# Mutating a nanobody against the flagellar secretion chaperone FliS

Target, FliS from Clostridia: MNNSYRAYMQSQVMTAPKEKLVIMMYDGILRFARGAKEACLRNDIEEANRNLIKAQSIVGELMGSLNFEAGDIAKSLFLLYDYMHRRLIEANVKKDPEIIEEVCGMAAELKEAWQQSLKALKEAPTEADAGG

Starting nanobody, numbered sequentially along its chain: QVQLVESGGGLVQVGGSLRLSCVVSGSIKLLLRMGWYRQAPGKRREMVADIFFTGNTEYAGSVKGRFTISRDNAKKTSYLQMNNVKPEDTGVYYCRLLNLQEYWGQGTQVTVSS

Computed backbone of the complex, before any changes:
């Protein structure tokens, strides 16, 4: 476990709600995957490797935190996260920026969908008895 | 706005074949799990087939070996190839998209005649 990943997770877990944590994990995947794509394009193999390993670790954490008792969606997310994880490994072996961009697209769309769900929840009517 | 539009339903003879299509419209691009469900008169809606973004498929036991689900991600379309149809395959067939939110089509009638 490197210091960047641990510090990122520790700083967010202590203060963030669960849904905000998931968005921060997608942001982490995007940051590290984009960093890896930039490194691949400039042929910086060591930087590409470091960033791809960090992105892989975050995807693995998402897979490990799925609650399969929450319904059908957990299976769909597990298969998608497993796919993303395998693609990031292949991207690292091949140093292939197009594979990295594929995963970035998936992470960005998942982040947007999650943010839209949170926005809808905040805009829902609340109970009139807010004293509870 | 996400909409699912089924097509290809109709009348088919026992033992025949029919191909259903479902097109997903709107800005959504990542289609995690597409599926086909059906409802016969007086019965509950039941799963027929599912296909995941990765290409993995699942089938109801009653259709395995006869029906094939496939998808074209570029066209945002799923297909249900129905072969060797039986009278019990009669019903309204619904396209389903399961992402973080669930979406359903309006349904298309399939009638298997003897």
């Amino acid at each position: 476990m490197n210091n960047s990943y641990r510090a990122y997770m520790q700083s967010q877990v202590m203060t963030a709600p669960k849904e905000k944590l998931v968005i921060m994990m997608y942001d982490g995947i995007l940051r590290f995957a984009r960093g890896a794509k930039e490194a691949c394009l400039r042929n910086d193999i060591e930087e590409a490797n470091r960033n791809l390993i960090k992105a892989q670790s975050i995807v693995g954490e998402l897979m490990g935190s799925l609650n399969f008792e929450a319904g059908d969606i957990a299976k769909s997310l597990f298969l998608l996260y497993d796919y993303m994880h395998r693609r990031l490994i292949e991207a690292n072996v091949k140093k292939d920026p197009e594979i990295i961009e594929e995963v970035c697209g998936m992470a960005a769309e998942l982040k947007e969908a999650w943010q839209q769900s949170l926005k809808a929840l905040k805009e829902a009517p609340t109970e009139a008895d807010a004293g509870g | 706005q996400v909409q699912l539009v089924e097509s290809g339903g109709g009348l088919v003879q026992v033992g025949g074949s029919l191909r259903l299509s479902c097109v997903v419209s709107g800005s959504i691009k990542l289609l995690l799990r597409m599926g086909w469900y059906r409802q016969a008169p007086g019965k509950r809606r039941e799963m027929v087939a599912d296909i995941f973004f990765t290409g993995n498929t699942e089938y109801a036991g009653s259709v395995k070996g006869r029906f094939t689900i496939s998808r074209d991600n570029a066209k945002k379309t799923s297909y249900l190839q129905m072969n060797n149809v039986k009278p019990e395959d009669t019903g309204v067939y619904y396209c389903r998209l399961l992402n973080l939110q669930e979406y359903w089509g309006q349904g298309t009638q399939v009638t298997v005649s003897s």

All structures and binding outcomes here were predicted by computer, not measured.

Round 1. The nanobody mutations L32A in CDR1 and F52V in CDR2 were predicted to impair binding. L32 had rested on target L80, and F52 on target K75, S76 and L79. Shrinking both probably removed useful hydrophobic surface, although the variant could not be placed reliably. The starting design remained the incumbent.

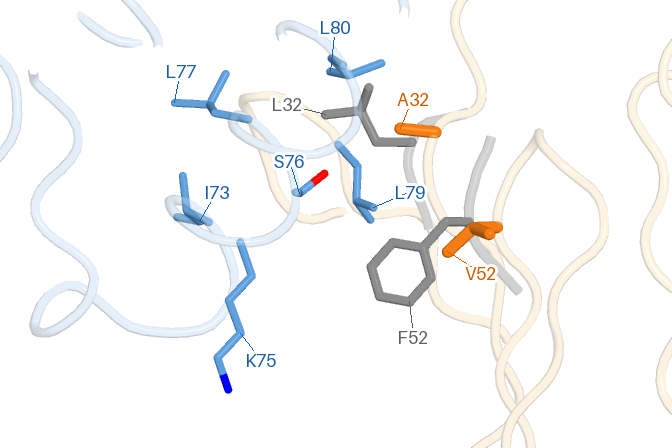
F52V and L32A near target K75, S76, L79 and L80, with old side chains gray, new ones orange and target residues blue. Only one of the repeated predictions is pictured each time, with dashes for its possible hydrogen bonds; some don't hold up in repeat predictions, and the text doesn't count them.

Round 2. With K29Q in CDR1 and F52Y, computed binding went down sharply, and both were discarded. K29 had hydrogen-bonded to target E109 through its backbone, which glutamine could also do, while tyrosine added only a hydroxyl to the ring lying against target K75, S76 and L79. No dependable complex emerged, so the cause stayed unclear.

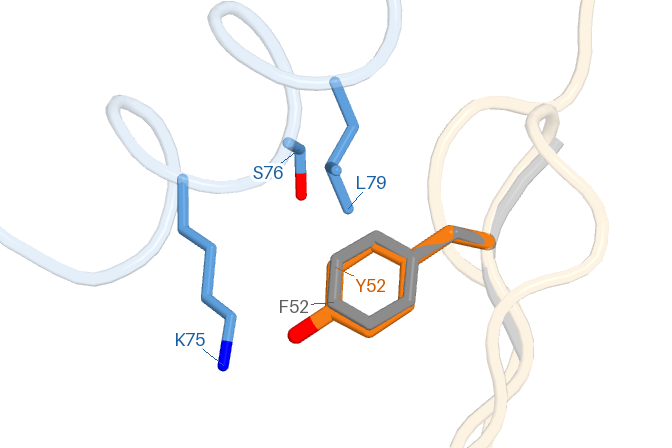
F52Y, superimposed on the earlier pose, beside target K75, S76 and L79.

Round 3. I28V in CDR1 and F53L in CDR2 made a much poorer predicted binder, leaving the incumbent in place. I28 had only grazed target E109, whereas F53 had lain against target L80, Y83 and M106. Losing the aromatic ring was the likelier cause, but the variant's position on FliS was uncertain.

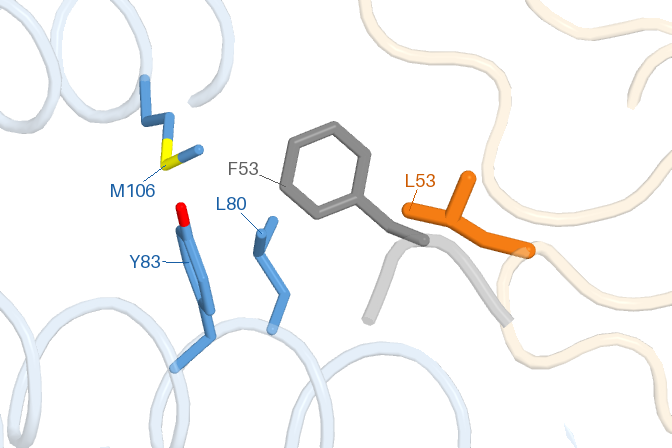
F53L with target L80, Y83 and M106.

Round 4. The CDR1 mutations K29A, L30I and R33L were expected to hurt and were dropped. The backbones of K29 and L30 had bonded to target E109, and L30 had nestled among target L80, E109 and L110. R33 had only brushed target D72 and S76. Isoleucine branches closer to the backbone than leucine and may have fitted less well, though there was no trustworthy pose to check.

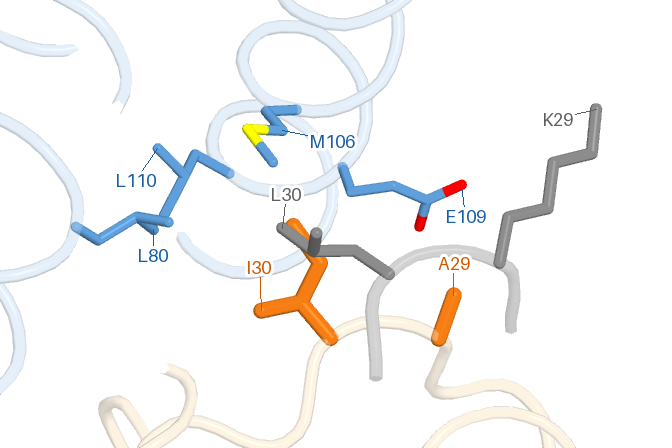
L30I and K29A near target L80, E109 and L110.

Round 5. Predicted binding was greatly improved by T54V in CDR2 and L100F in CDR3. T54 had scarcely reached target L79 and Y83, but valine, with a methyl in place of the hydroxyl, settled against Y83. L100 had contacted target A113 and W114, and the larger ring also reached target I73, L77 and S117. Better nonpolar packing at either site plausibly outweighed losses elsewhere, including the bond from binder K29 to target E109. This variant became the incumbent.

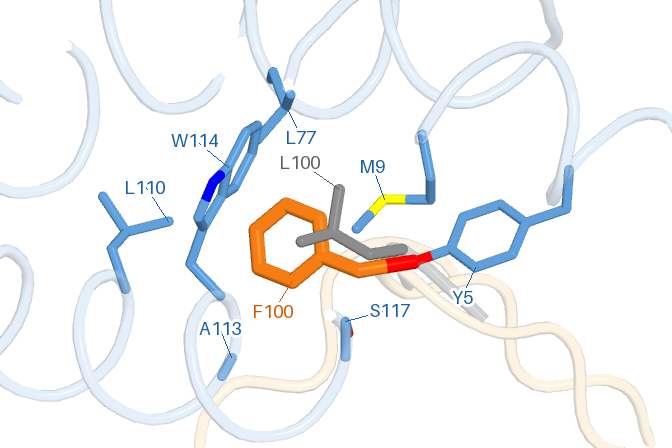
L100F, with the old binder superimposed on the new pose, among target L77, A113, W114 and S117.

Round 6. K29T and the CDR2 mutation E58V reduced predicted binding, so neither was kept. Threonine hydrogen-bonded to target E109, where lysine had simply packed, but valine gave up the salt bridge from E58 to target K75. The lost charge pair may have cost more than the new bond supplied.

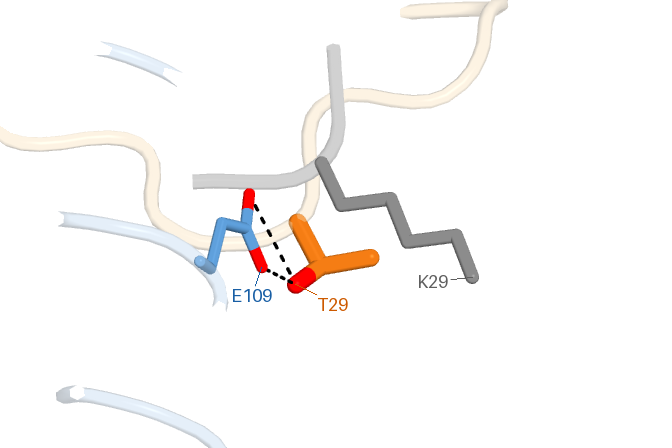
K29T beside target E109.

Round 7. I28G, L30F and F52H left predicted binding essentially unchanged, and the incumbent stood. G28 made only glancing contact, and F30 had the same partners as leucine. H52 bonded to the backbone of target S76 and packed against target L80 in place of K75. Binder G26 and R33 gained hydrogen bonds while binder E58 lost its salt bridge, so gains and losses may have cancelled.

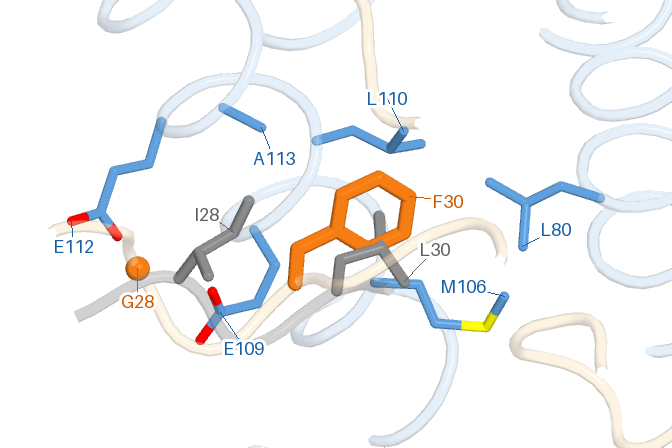
L30F and I28G near target L80, E109, L110 and E112.

Round 8. Computed binding went up with I28G, K29A and F52H, and all were carried forward. Histidine preserved the packing on target K75, S76 and L79, and its polar ring suited a new hydrogen bond to S76. G28 brushed the target, while A29 lost lysine's contact with target E109. Compared with round 7, the advantage lay in having alanine at 29, retaining leucine at 30, or both.

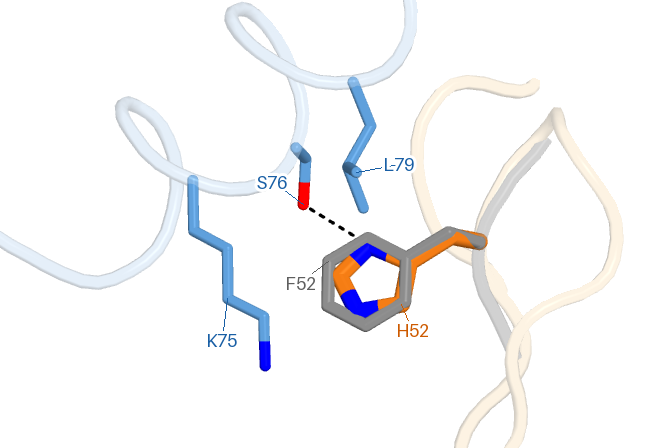
F52H with target K75, S76 and L79.

Round 9. S27A and L30I in CDR1, with L98F in CDR3, were predicted to impair binding severely and were set aside. A27 gained packing on target E112 and a backbone bond to target Q116, I30 exchanged target A113 for E109, and F98 stayed on target D72 and I73. Elsewhere, binder H52 lost its bond to target S76, and binder L32 left target I73. These mixed changes did not readily explain so large a drop.

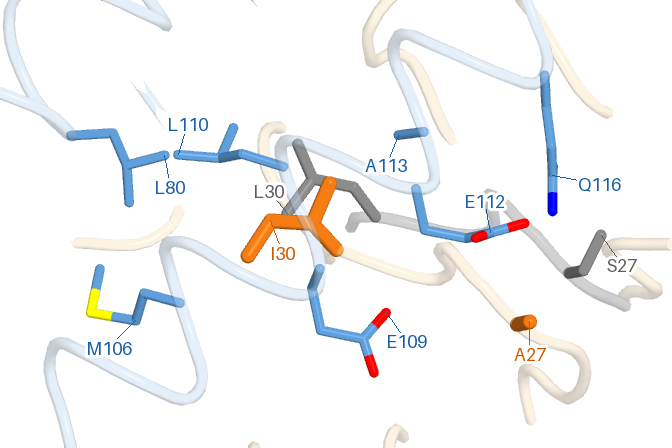
L30I and S27A near target E109, L110, E112 and Q116.

Round 10. The CDR3 pair L98V and N99S gave a far poorer predicted binder, and the incumbent stayed. The shorter valine held on to target I73 but no longer reached D72, while position 99 was peripheral before and after. Contacts also shifted at binder L32, R33 and H52, suggesting that trimming this loop changed how the others sat.

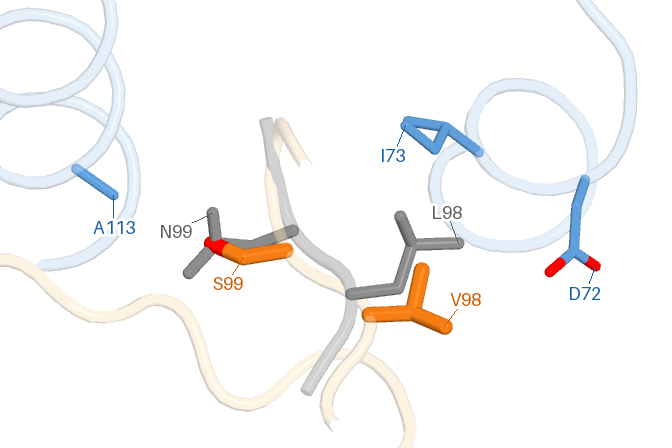
L98V and N99S near target D72, I73 and A113.

Round 11. L30F and the CDR3 mutation Q101L were predicted to improve binding, giving a new incumbent. L30 had touched target L110 and A113, whereas phenylalanine spanned target L80, E109 and L110. L101 kept glutamine's contact with target S117, using a nonpolar side chain. Binder S27 and R33 also gained hydrogen bonds to target E112 and S76, respectively. Broader packing may have helped, but neither mutation could be credited alone.

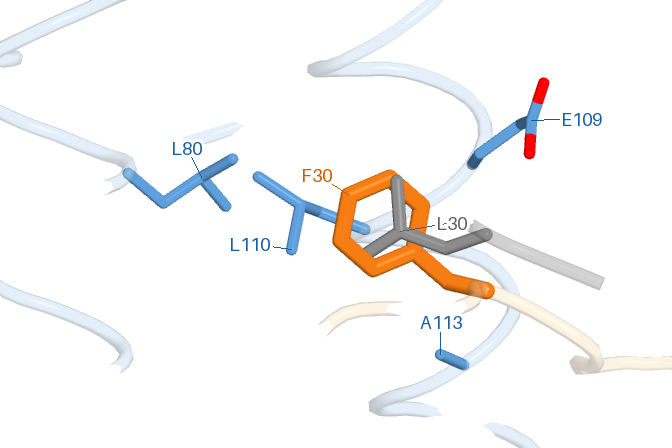
L30F among target L80, E109, L110 and A113.

Round 12. Predicted binding fell steeply with R33I, F53L and F100L, all of which were rejected. R33 had formed a salt bridge with target D72 and a hydrogen bond with target S76, neither possible for an isoleucine side chain. F53 had covered target L80 and M106, and F100 target Y26, L77, L110, A113 and W114. The variant had no reliable binding mode, plausibly because it shed a charge and both rings together.

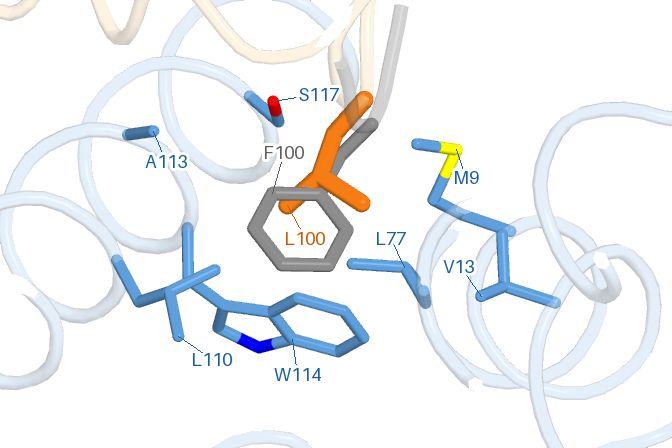
F100L among target L77, L110, A113 and W114.

Round 13. F53L and N56S, both in CDR2, were expected to hurt and were not adopted. Leucine still met target L80 but fell short of M106, while residue 56 merely skimmed target L79 in either form. This pointed to the reach of the F53 ring as the main loss.

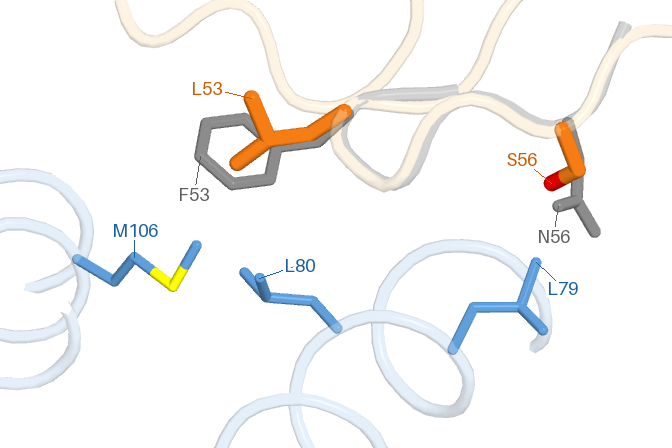
F53L and N56S near target L79, L80 and M106.

Round 14. F30I with R33I strongly reduced predicted binding, so the incumbent was retained. I30 kept the ring's target partners. I33 still lay against target D72 and S76, but without the salt bridge or hydrogen bond, and binder H52 also lost its bond to S76. Covering these polar groups with hydrocarbon was a likely penalty.

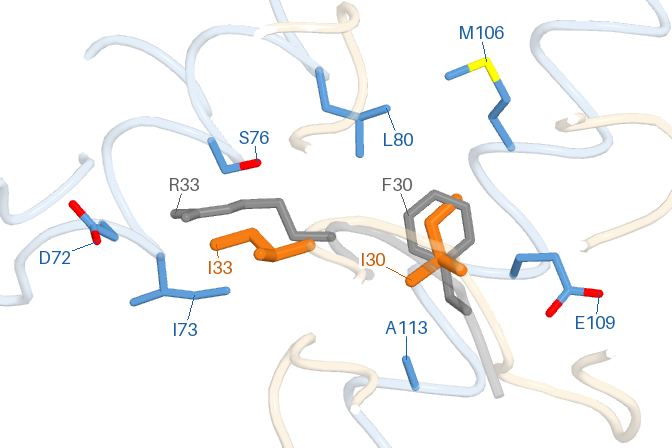
F30I and R33I near target D72, S76, L80 and E109.

Round 15. Computed binding went down with F30I, H52Y and F53L, and none was kept. I30 lost target L80, Y52 lost both that contact and the bond to the target S76 backbone, and L53 lost target M106. Salt bridges from binder E58 and R96 to target K75 and D72 returned, but apparently could not offset the thinner packing.

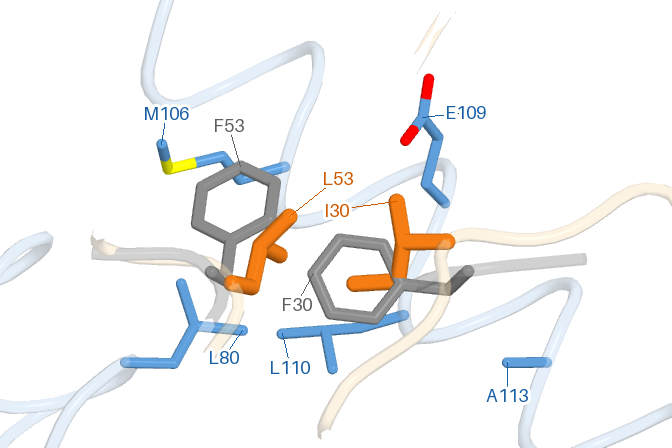
F30I and F53L near target L80, M106, E109 and L110.

The best design came from round 11. It carried I28G, K29A, L30F, F52H, T54V, L100F and Q101L, and was a far better predicted binder than the starting nanobody, with a confidently modelled interface.

Final nanobody: QVQLVESGGGLVQVGGSLRLSCVVSGSGAFLLRMGWYRQAPGKRREMVADIHFVGNTEYAGSVKGRFTISRDNAKKTSYLQMNNVKPEDTGVYYCRLLNFLEYWGQGTQVTVSS

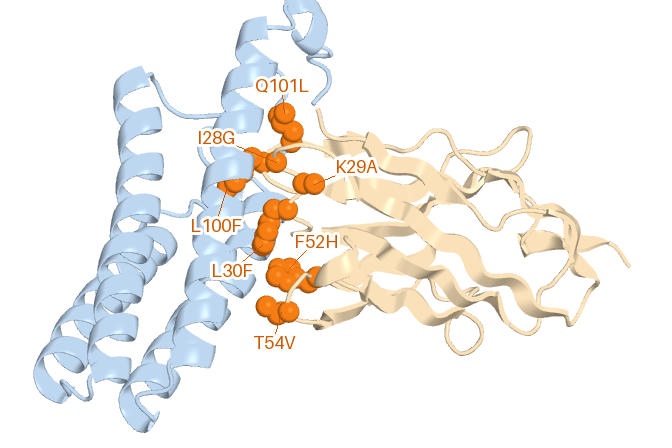
The whole final complex, with FliS pale blue, the nanobody pale orange and side chains that differ from the start as orange spheres.

Against FliS, the predictions favored aromatic side chains on the hydrophobic faces of its helices: binder F100 on target Y26, L77, L110, A113 and W114, and binder F53 on target L80 and M106. Binder position 30 accepted phenylalanine or leucine near target L110. Around these, binder V54, L98 and L101 supplied aliphatic contacts with target Y83, I73 and S117, respectively. The polar patch at target D72 and S76 was best matched by a positive arginine at binder position 33 and a hydrogen-bonding histidine at 52.

The predictions disfavored binders with isoleucine at 30, an aliphatic residue at 33, valine or tyrosine at 52, leucine at 53, or valine or phenylalanine at 98. Each of these mutations came with others, so the individual preferences remained inferences.